# A minibinder on the charged helical face of bS20

An isoleucine stands among glutamates, lysines and an arginine on one helical face of the target, small ribosomal subunit protein bS20 from Staphylococcus aureus. The binder set against this face is a 70-residue minibinder. All structures and outcomes described here are computed predictions, plausible but untested by experiment.

Target sequence: MANIKSAIKRVKTTEKAEARNISQKSAMRTAVKNAKTAVSNNADNKNELVSLAVKLVDKAAQSNLIHSNKADRIKSQLMTANK

Starting binder: PSELAGLTRPFLVDNFIDDADDADDDRDAIDRLTAVLPVIDRLAATATPMDRRMYEDLRERALRAIRRHQ

Predicted structure:
């Protein structure tokens, strides 16, 4: 049966994984915000920032950190704004 | 409704805040974000130090989101 050491290791591993997931979603949110701002300001790097934001959104959806519906909505918002 | 009852871990709270912040109706967003605050406080009260820090950050994000919808 799992002993106290095994239980402690699982709790520690779960906490580390959750922290990484929350951080990854935060980075995605920042990239999306930066891309929307760059498009709104017609910045020289807007296409680069949109590409980065889409990449992070897709990666988050692949990791099940966000639902595919949310990923599609964010990408649609970025593409509409960049037209 | 019962969607709050399933919020038992920081990443579930994170997802709830995202969904509430994305609501089309500002009043709906505010209501859901406001309702999650006592849930976060309850979870933080018995959390490990790492989880408590995450719940504190989540709580601040929820409050900021409420302000954006007002």
């Amino acid at each position: 049966m799992a002993n106290i050491k095994s239980a402690i290791k699982r709790v520690k591993t779960t906490e580390k994984a959750e922290a990484r997931n929350i951080s990854q979603k935060s980075a995605m949110r920042t990239a999306v915000k930066n891309a929307k701002t760059a498009v709104s300001n017609n910045a020289d790097n807007k296409n680069e920032l949109v590409s980065l934001a889409v990449k992070l959104v897709d990666k988050a959806a692949q990791s099940n950190l966000i639902h595919s519906n949310k990923a599609d909505r964010i990408k649609s918002q970025l593409m509409t704004a960049n037209k | 409704p019962s969607e709050l009852a399933g919020l038992t871990r920081p990443f579930l709270v994170d997802n709830f805040i995202d969904d509430a912040d994305d609501a089309d109706d500002d009043r709906d967003a505010i209501d859901r974000l406001t309702a999650v605050l006592p849930v976060i406080d309850r979870l933080a009260a018995t959390a490990t130090p790492m989880d408590r820090r995450m719940y504190e950050d989540l709580r601040e994000r929820a409050l900021r989101a409420i302000r954006r919808h007002q």

The target site runs from acidic E15 and E18, past I22, to basic K25 and R29, with K70 nearby. Binder residues R9, P10 and F11 meet target E18, while binder D14, D18 and D22 pair with the basic end. Each variant is made from, and compared with, the working design, meaning the best so far.

## L43A and M54K

Binding with L43A and M54K is predicted to worsen. Binder M54 rests against target A19, whereas L43 has no lasting target contact. The variant cannot be placed reliably. A charge beside alanine or weaker packing within the binder could be responsible, and the starting design stays.

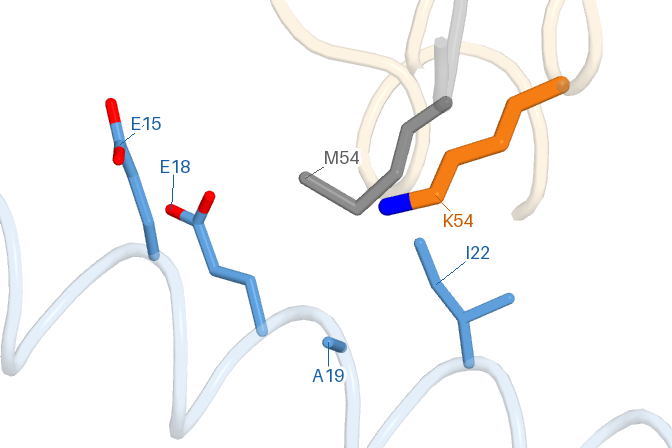
M54K near target E15, E18, A19 and I22, with the old side chain gray, the new one orange and target residues blue. Dashes in these pictures mark polar contacts in a single prediction; the text counts only contacts that most of the models share.

## R9Y and N15K

In the model, R9Y and N15K render the binder less sticky toward the target. Binder R9 forms a salt bridge with target E18, and N15 hydrogen-bonds to target K25. No dependable pose emerges afterward, but tyrosine lacks the charge for that bridge, and the new lysine may repel K25.

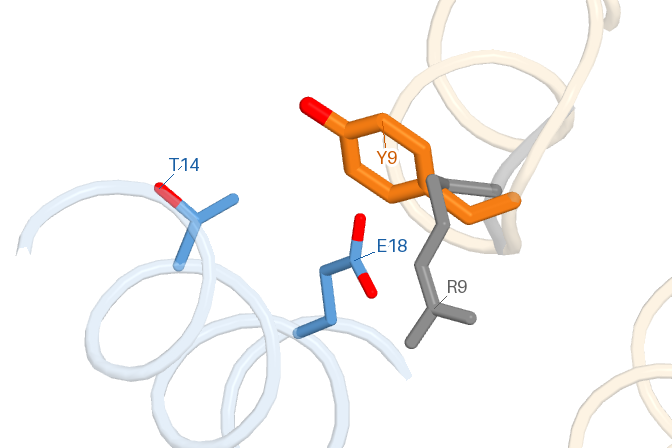
R9Y near target T14 and E18, with the old binder laid onto the new pose.

## D14E and D22Y

D14E and D22Y — predicted call: worse. Binder D14 bridges target K25 and R29, and D22 bridges target K70. Glutamate keeps its charge on a longer arm, while tyrosine is neutral. The new arrangement is uncertain, so altered reach and lost charge both remain possible causes.

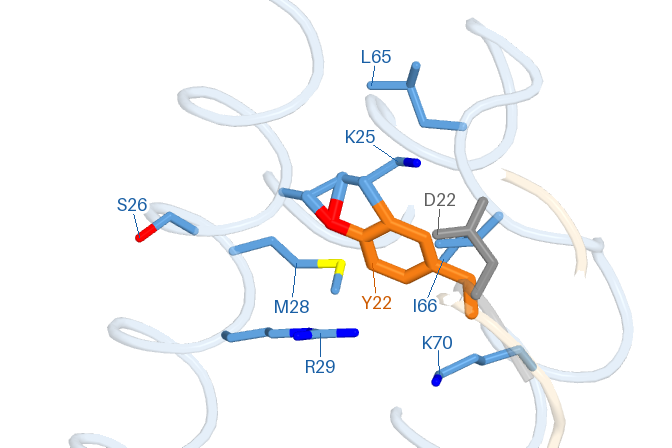
D22Y with target K25, R29, L65 and K70, the old binder overlaid on the new pose.

## R9Y, D14W, T48H and R61D

Binding with R9Y, D14W, T48H and R61D is expected to worsen. R61D could relieve repulsion from target R29. Its companions, however, replace the salt-bridging R9 and D14, along with the loop threonine that hydrogen-bonds to target E15. No clear binding mode results.

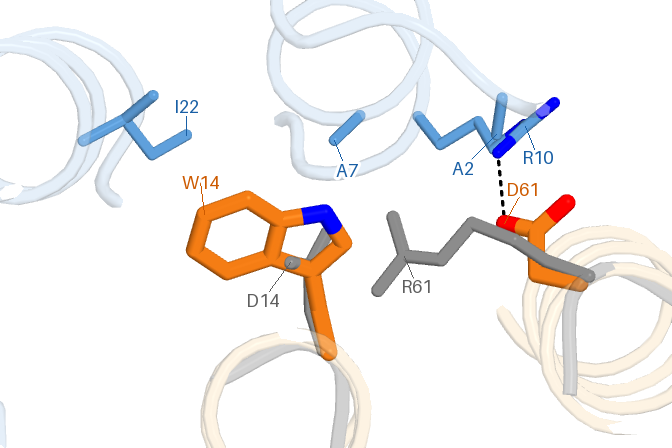
D14W and R61D with target A2, A7, R10 and I22, the old binder overlaid on the new pose.

## R9Y, P10W, F11Y and R61W

As modelled, R9Y, P10W, F11Y and R61W make the binder less sticky. The first three alter the binder residues gathered around target E18, and the last removes a positive charge near target R29. Bulky rings may fit poorly around the glutamate, though the pose is too doubtful to tell.

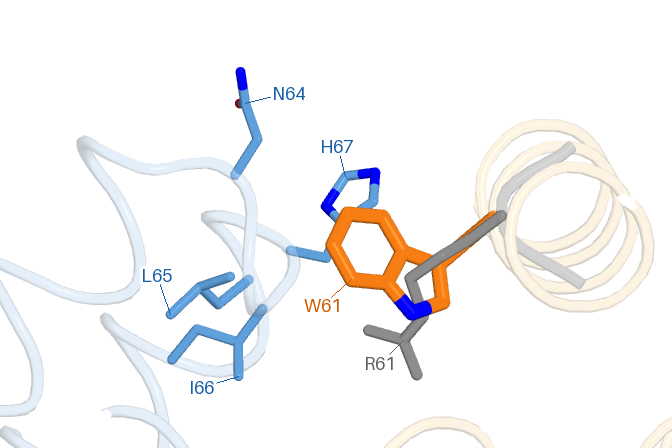
R61W with target N64, L65, I66 and H67, the old binder overlaid on the new pose.

## T8R, D14H, E56R and E60A

T8R, D14H, E56R and E60A — computed call: worse. Of these binder residues, only D14 steadily touches the target, at I22, K25 and R29. The variant has no settled placement. Every mutation makes the binder less negative, which may collectively weaken its attraction to the basic patch.

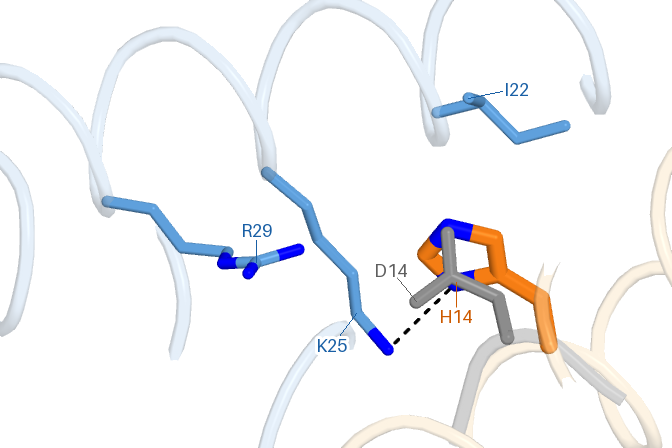
D14H near target I22, K25 and R29.

## D14E and D18N

Predicted binding with D14E and D18N worsens. Both aspartates, on the binder's second helix, pair with target K25 and R29. Asparagine keeps roughly the shape of D18 without its charge, suggesting an electrostatic loss, but D14E may contribute and the new contacts are unresolved. The starting sequence remains the working design.

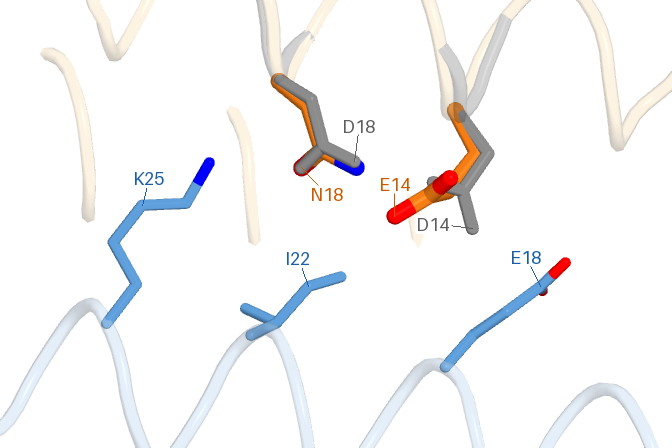
D14E and D18N with target E18, I22 and K25, the old binder overlaid on the new pose.

## I30T and D51T

In the model, I30T and D51T render the binder far stickier toward the target. D51, on the binder's fourth helix, holds a negative charge close to target E15 and E18. Neutral T51 instead hydrogen-bonds to E15. Binder F11 also shifts its packing from target E18 to N21, and binder M54 gains contact with E18.

Exchanging repulsion for a hydrogen bond is a plausible explanation. Position 30 makes no steady target contact in either form, but its share is not tested separately. Both mutations enter the working design.

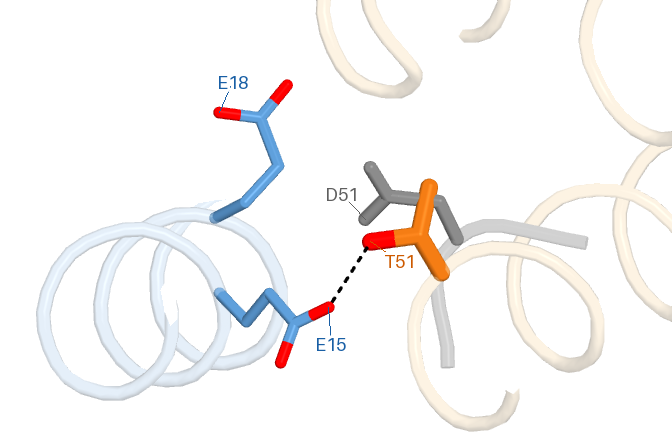
D51T near target E15 and E18.

## F11D, N15E, D18Y and M54R

F11D, N15E, D18Y and M54R — predicted call: far worse. In the working design, F11 lies against target N21, I22, K25 and L65, and M54 against target E18 and A19. Both nonpolar side chains become charged. The binder also changes N15, a partner of target K25, and loses the D18 charge facing K25 and R29. No credible pose remains to separate these effects.

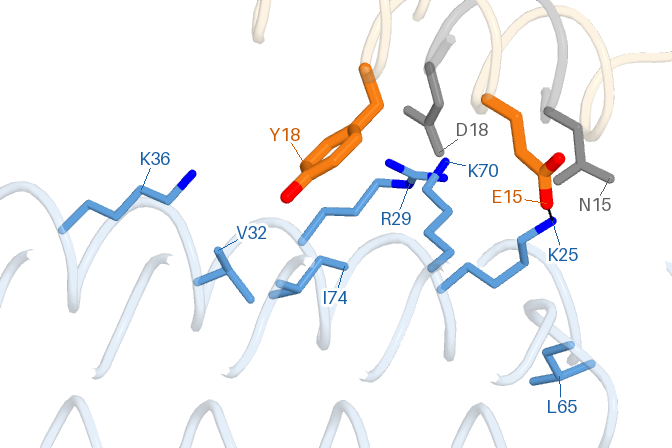
D18Y and N15E with target residues including K25, R29, L65 and K70.

## F11M, L12Q, D14H and L58H

Binding with F11M, L12Q, D14H and L58H is predicted to improve. Binder M11 keeps the backbone hydrogen bond to target E18 and lies along E18, N21, I22 and K25. H14 gives up the aspartate's salt bridges but touches target I22 and hydrogen-bonds to S26. H58 newly reaches I22, while Q12, like the leucine before it, has no stable target contact.

Binder D22 gains a bridge to target R29, although T48 and M54 lose some packing. Better enclosure of I22 may outweigh the losses. D14H also appears in an earlier, poorer variant, so its context seems to matter. All four mutations are carried forward.

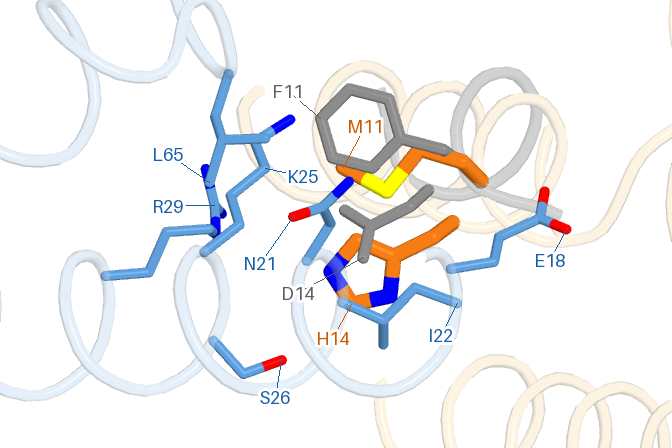
F11M and D14H with target E18, N21, I22, K25, S26, R29 and L65.

## R9T, H14Y, T48H and M54V

As computed, R9T, H14Y, T48H and M54V leave the binder far less sticky. The replaced residues touch much of the target helix: R9 at E18, H14 at I22 and S26, T48 at E15, and M54 at A19. Losing the arginine's salt bridge may matter, but the variant docks too uncertainly to assign blame.

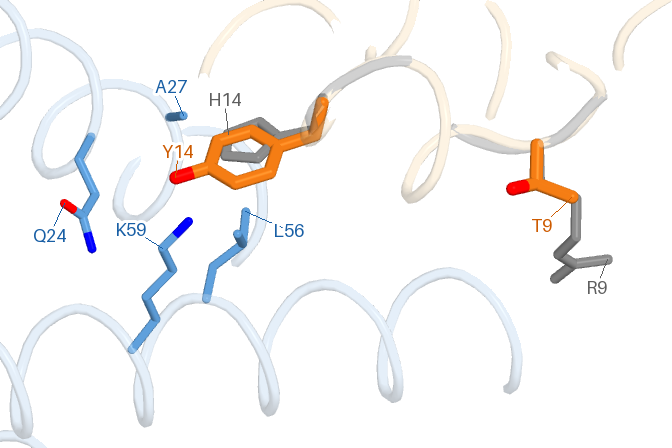
H14Y and R9T with target Q24, A27, L56 and K59, the old binder overlaid on the new pose.

## R9V, M11T, D18Q and D22Q

R9V, M11T, D18Q and D22Q — modelled call: far worse. These mutations neutralize the binder's charged partners for target E18, K25 and R29, and shorten the side chain lying across target N21 and I22. The model finds no convincing complex, consistent with lost charge pairing at both ends of the site.

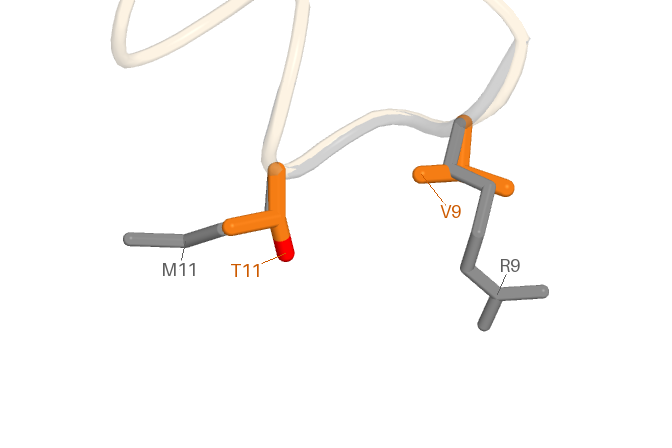
M11T and R9V, with the old binder overlaid on the new pose and no target residue close enough to draw.

## R9T, M50S, D57A and A65V

Binding with R9T, M50S, D57A and A65V is expected to worsen sharply. Binder R9 pairs with target E18, and M50 leans on target E15 and K16, while D57 and A65 lack steady target contacts. The new pose is unreliable, but the short threonine and serine probably cannot replace the long side chains at the acidic end.

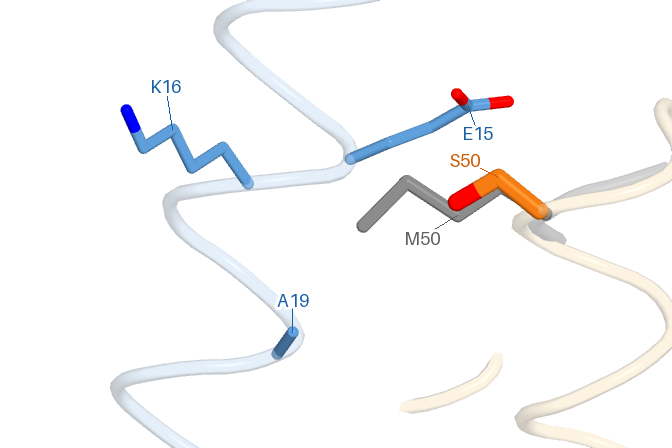
M50S near target E15, K16 and A19.

## M11D and H58L

In the prediction, M11D and H58L render the binder far less sticky. Both original residues touch target I22, and the contacts of their replacements are undetermined. H58L restores a leucine that earlier working designs tolerate. Suspicion therefore leans toward M11D, which would put a carboxylate near target E18 and nonpolar I22, although it is not tested alone.

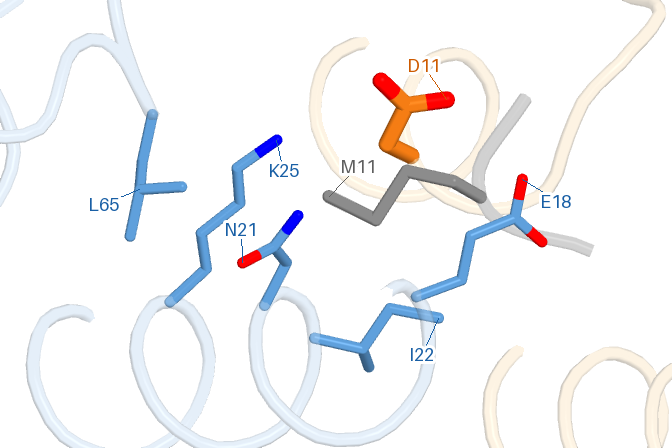
M11D with target E18, N21, I22, K25 and L65.

## N15Q and D22Y

N15Q and D22Y — predicted call: far worse. Binder N15 hydrogen-bonds to target K25, and D22 bridges target R29. Glutamine may overreach, and tyrosine cannot form the salt bridge. As in the earlier variant containing D22Y, no trustworthy pose appears, which suggests, without proving, a need for the acid.

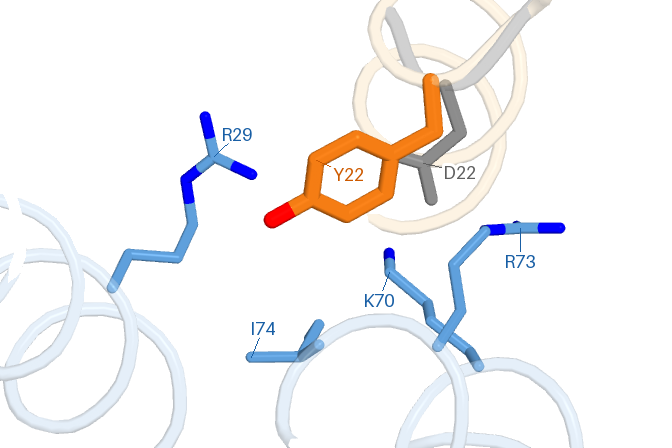
D22Y with target R29, K70, R73 and I74, the old binder overlaid on the new pose.

## H14N and R61Q

Predicted binding with H14N and R61Q holds about level. Binder N14 still touches target I22 but loses the hydrogen bond to S26, and position 61 has no steady contact before or after. Binder D21 gains a bridge to target R29, and M54 gains packing as M11 loses some. These shifts may cancel, and the working design is unchanged.

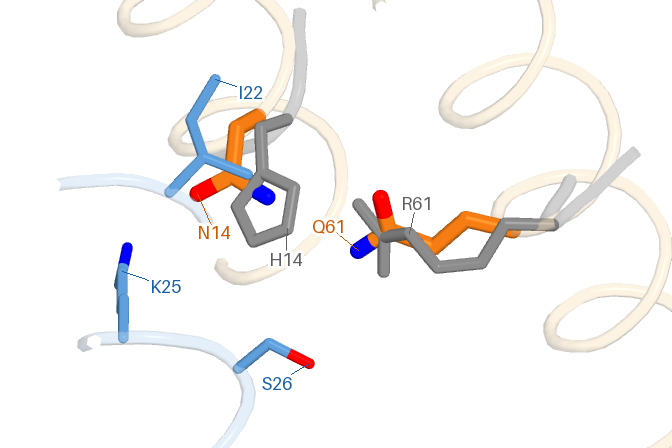
H14N and R61Q near target I22, K25 and S26.

## H14V and T48R

In the model, H14V and T48R render the binder stickier toward the target. In the binder's loop, R48 replaces a hydrogen bond to target E15 with a salt bridge and lays its long side chain against target V11 and E15. V14 offers target I22 a nonpolar surface but cannot hydrogen-bond to S26, a role that binder R61 takes up.

Binder D21 also bridges target R29, and M54 gains contact with target E18, while M11 loses packing against E18 and K25. Both new side chains appear to suit their neighbors, so neither takes sole credit. Both are kept.

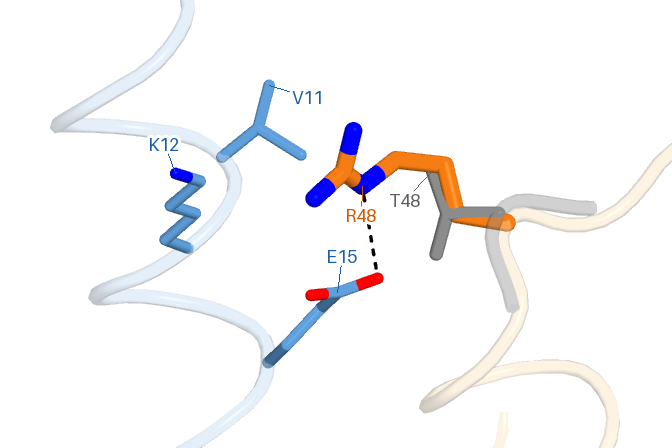
T48R near target V11, K12 and E15.

## M54S and H58I

M54S and H58I — computed call: no real difference. S54 loses the methionine's contacts with target E18 and A19, and I58 only grazes target I22, against which the histidine rests. Binder M11 meanwhile spreads onto target E18, K25 and L65, perhaps compensating. Binder R9 loses its packing against E18, and R68 no longer sits near the like charge of target K33. Neither mutation is adopted.

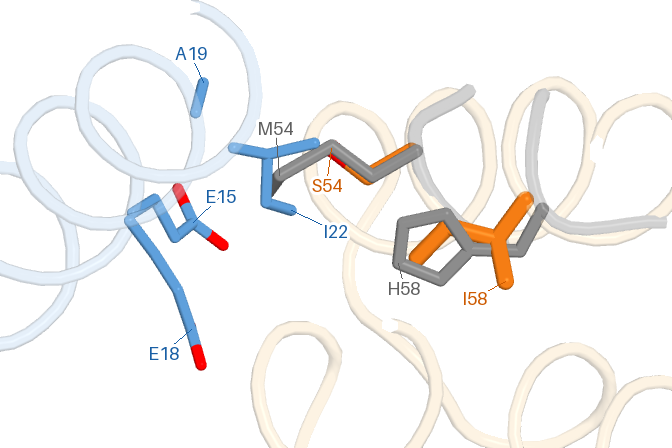
M54S and H58I near target E15, E18, A19 and I22.

## The final design

The best design is the working design reached with H14V and T48R. Relative to the start it carries F11M, L12Q, D14V, I30T, T48R, D51T and L58H. It is predicted to bind far better, through a confidently modelled interface.

Final binder: PSELAGLTRPMQVVNFIDDADDADDDRDATDRLTAVLPVIDRLAATARPMTRRMYEDHRERALRAIRRHQ

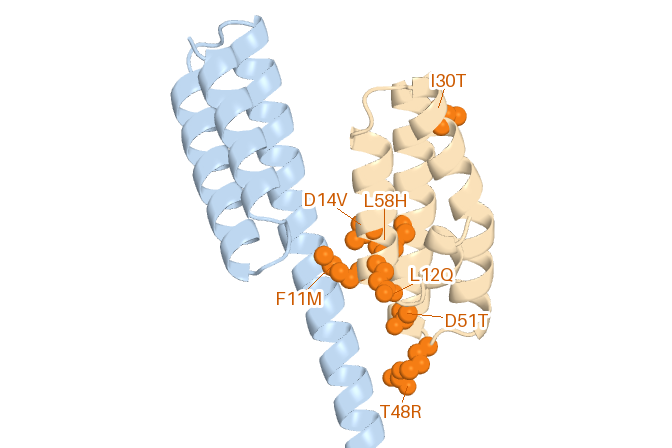
The whole final complex, with the target pale blue, the binder pale orange and side chains that differ from the start as orange spheres.

## What this target wants from a binder

At the target's acidic end, the predictions favor positive or neutral partners: binder R9 for target E18, and binder R48 and T51 for target E15. Binder P10 and M50 add nonpolar packing alongside them.

Around target I22, they favor uncharged side chains, with methionine at binder position 11 and valine at 14. Histidine and asparagine at 14 also reach the isoleucine. Positions 54 and 58 appear more forgiving, since they accept serine and isoleucine together.

At the basic end, they favor a row of binder aspartates, D18, D19, D21 and D22, facing target K25, R29 and K70, with binder N15 hydrogen-bonding to K25.

The predictions argue against acids at binder positions 11 and 51, and against removing the charges of R9, D18 or D22. Because every variant combines mutations, these preferences are inferences, firmer for the overall pattern than for any single side chain.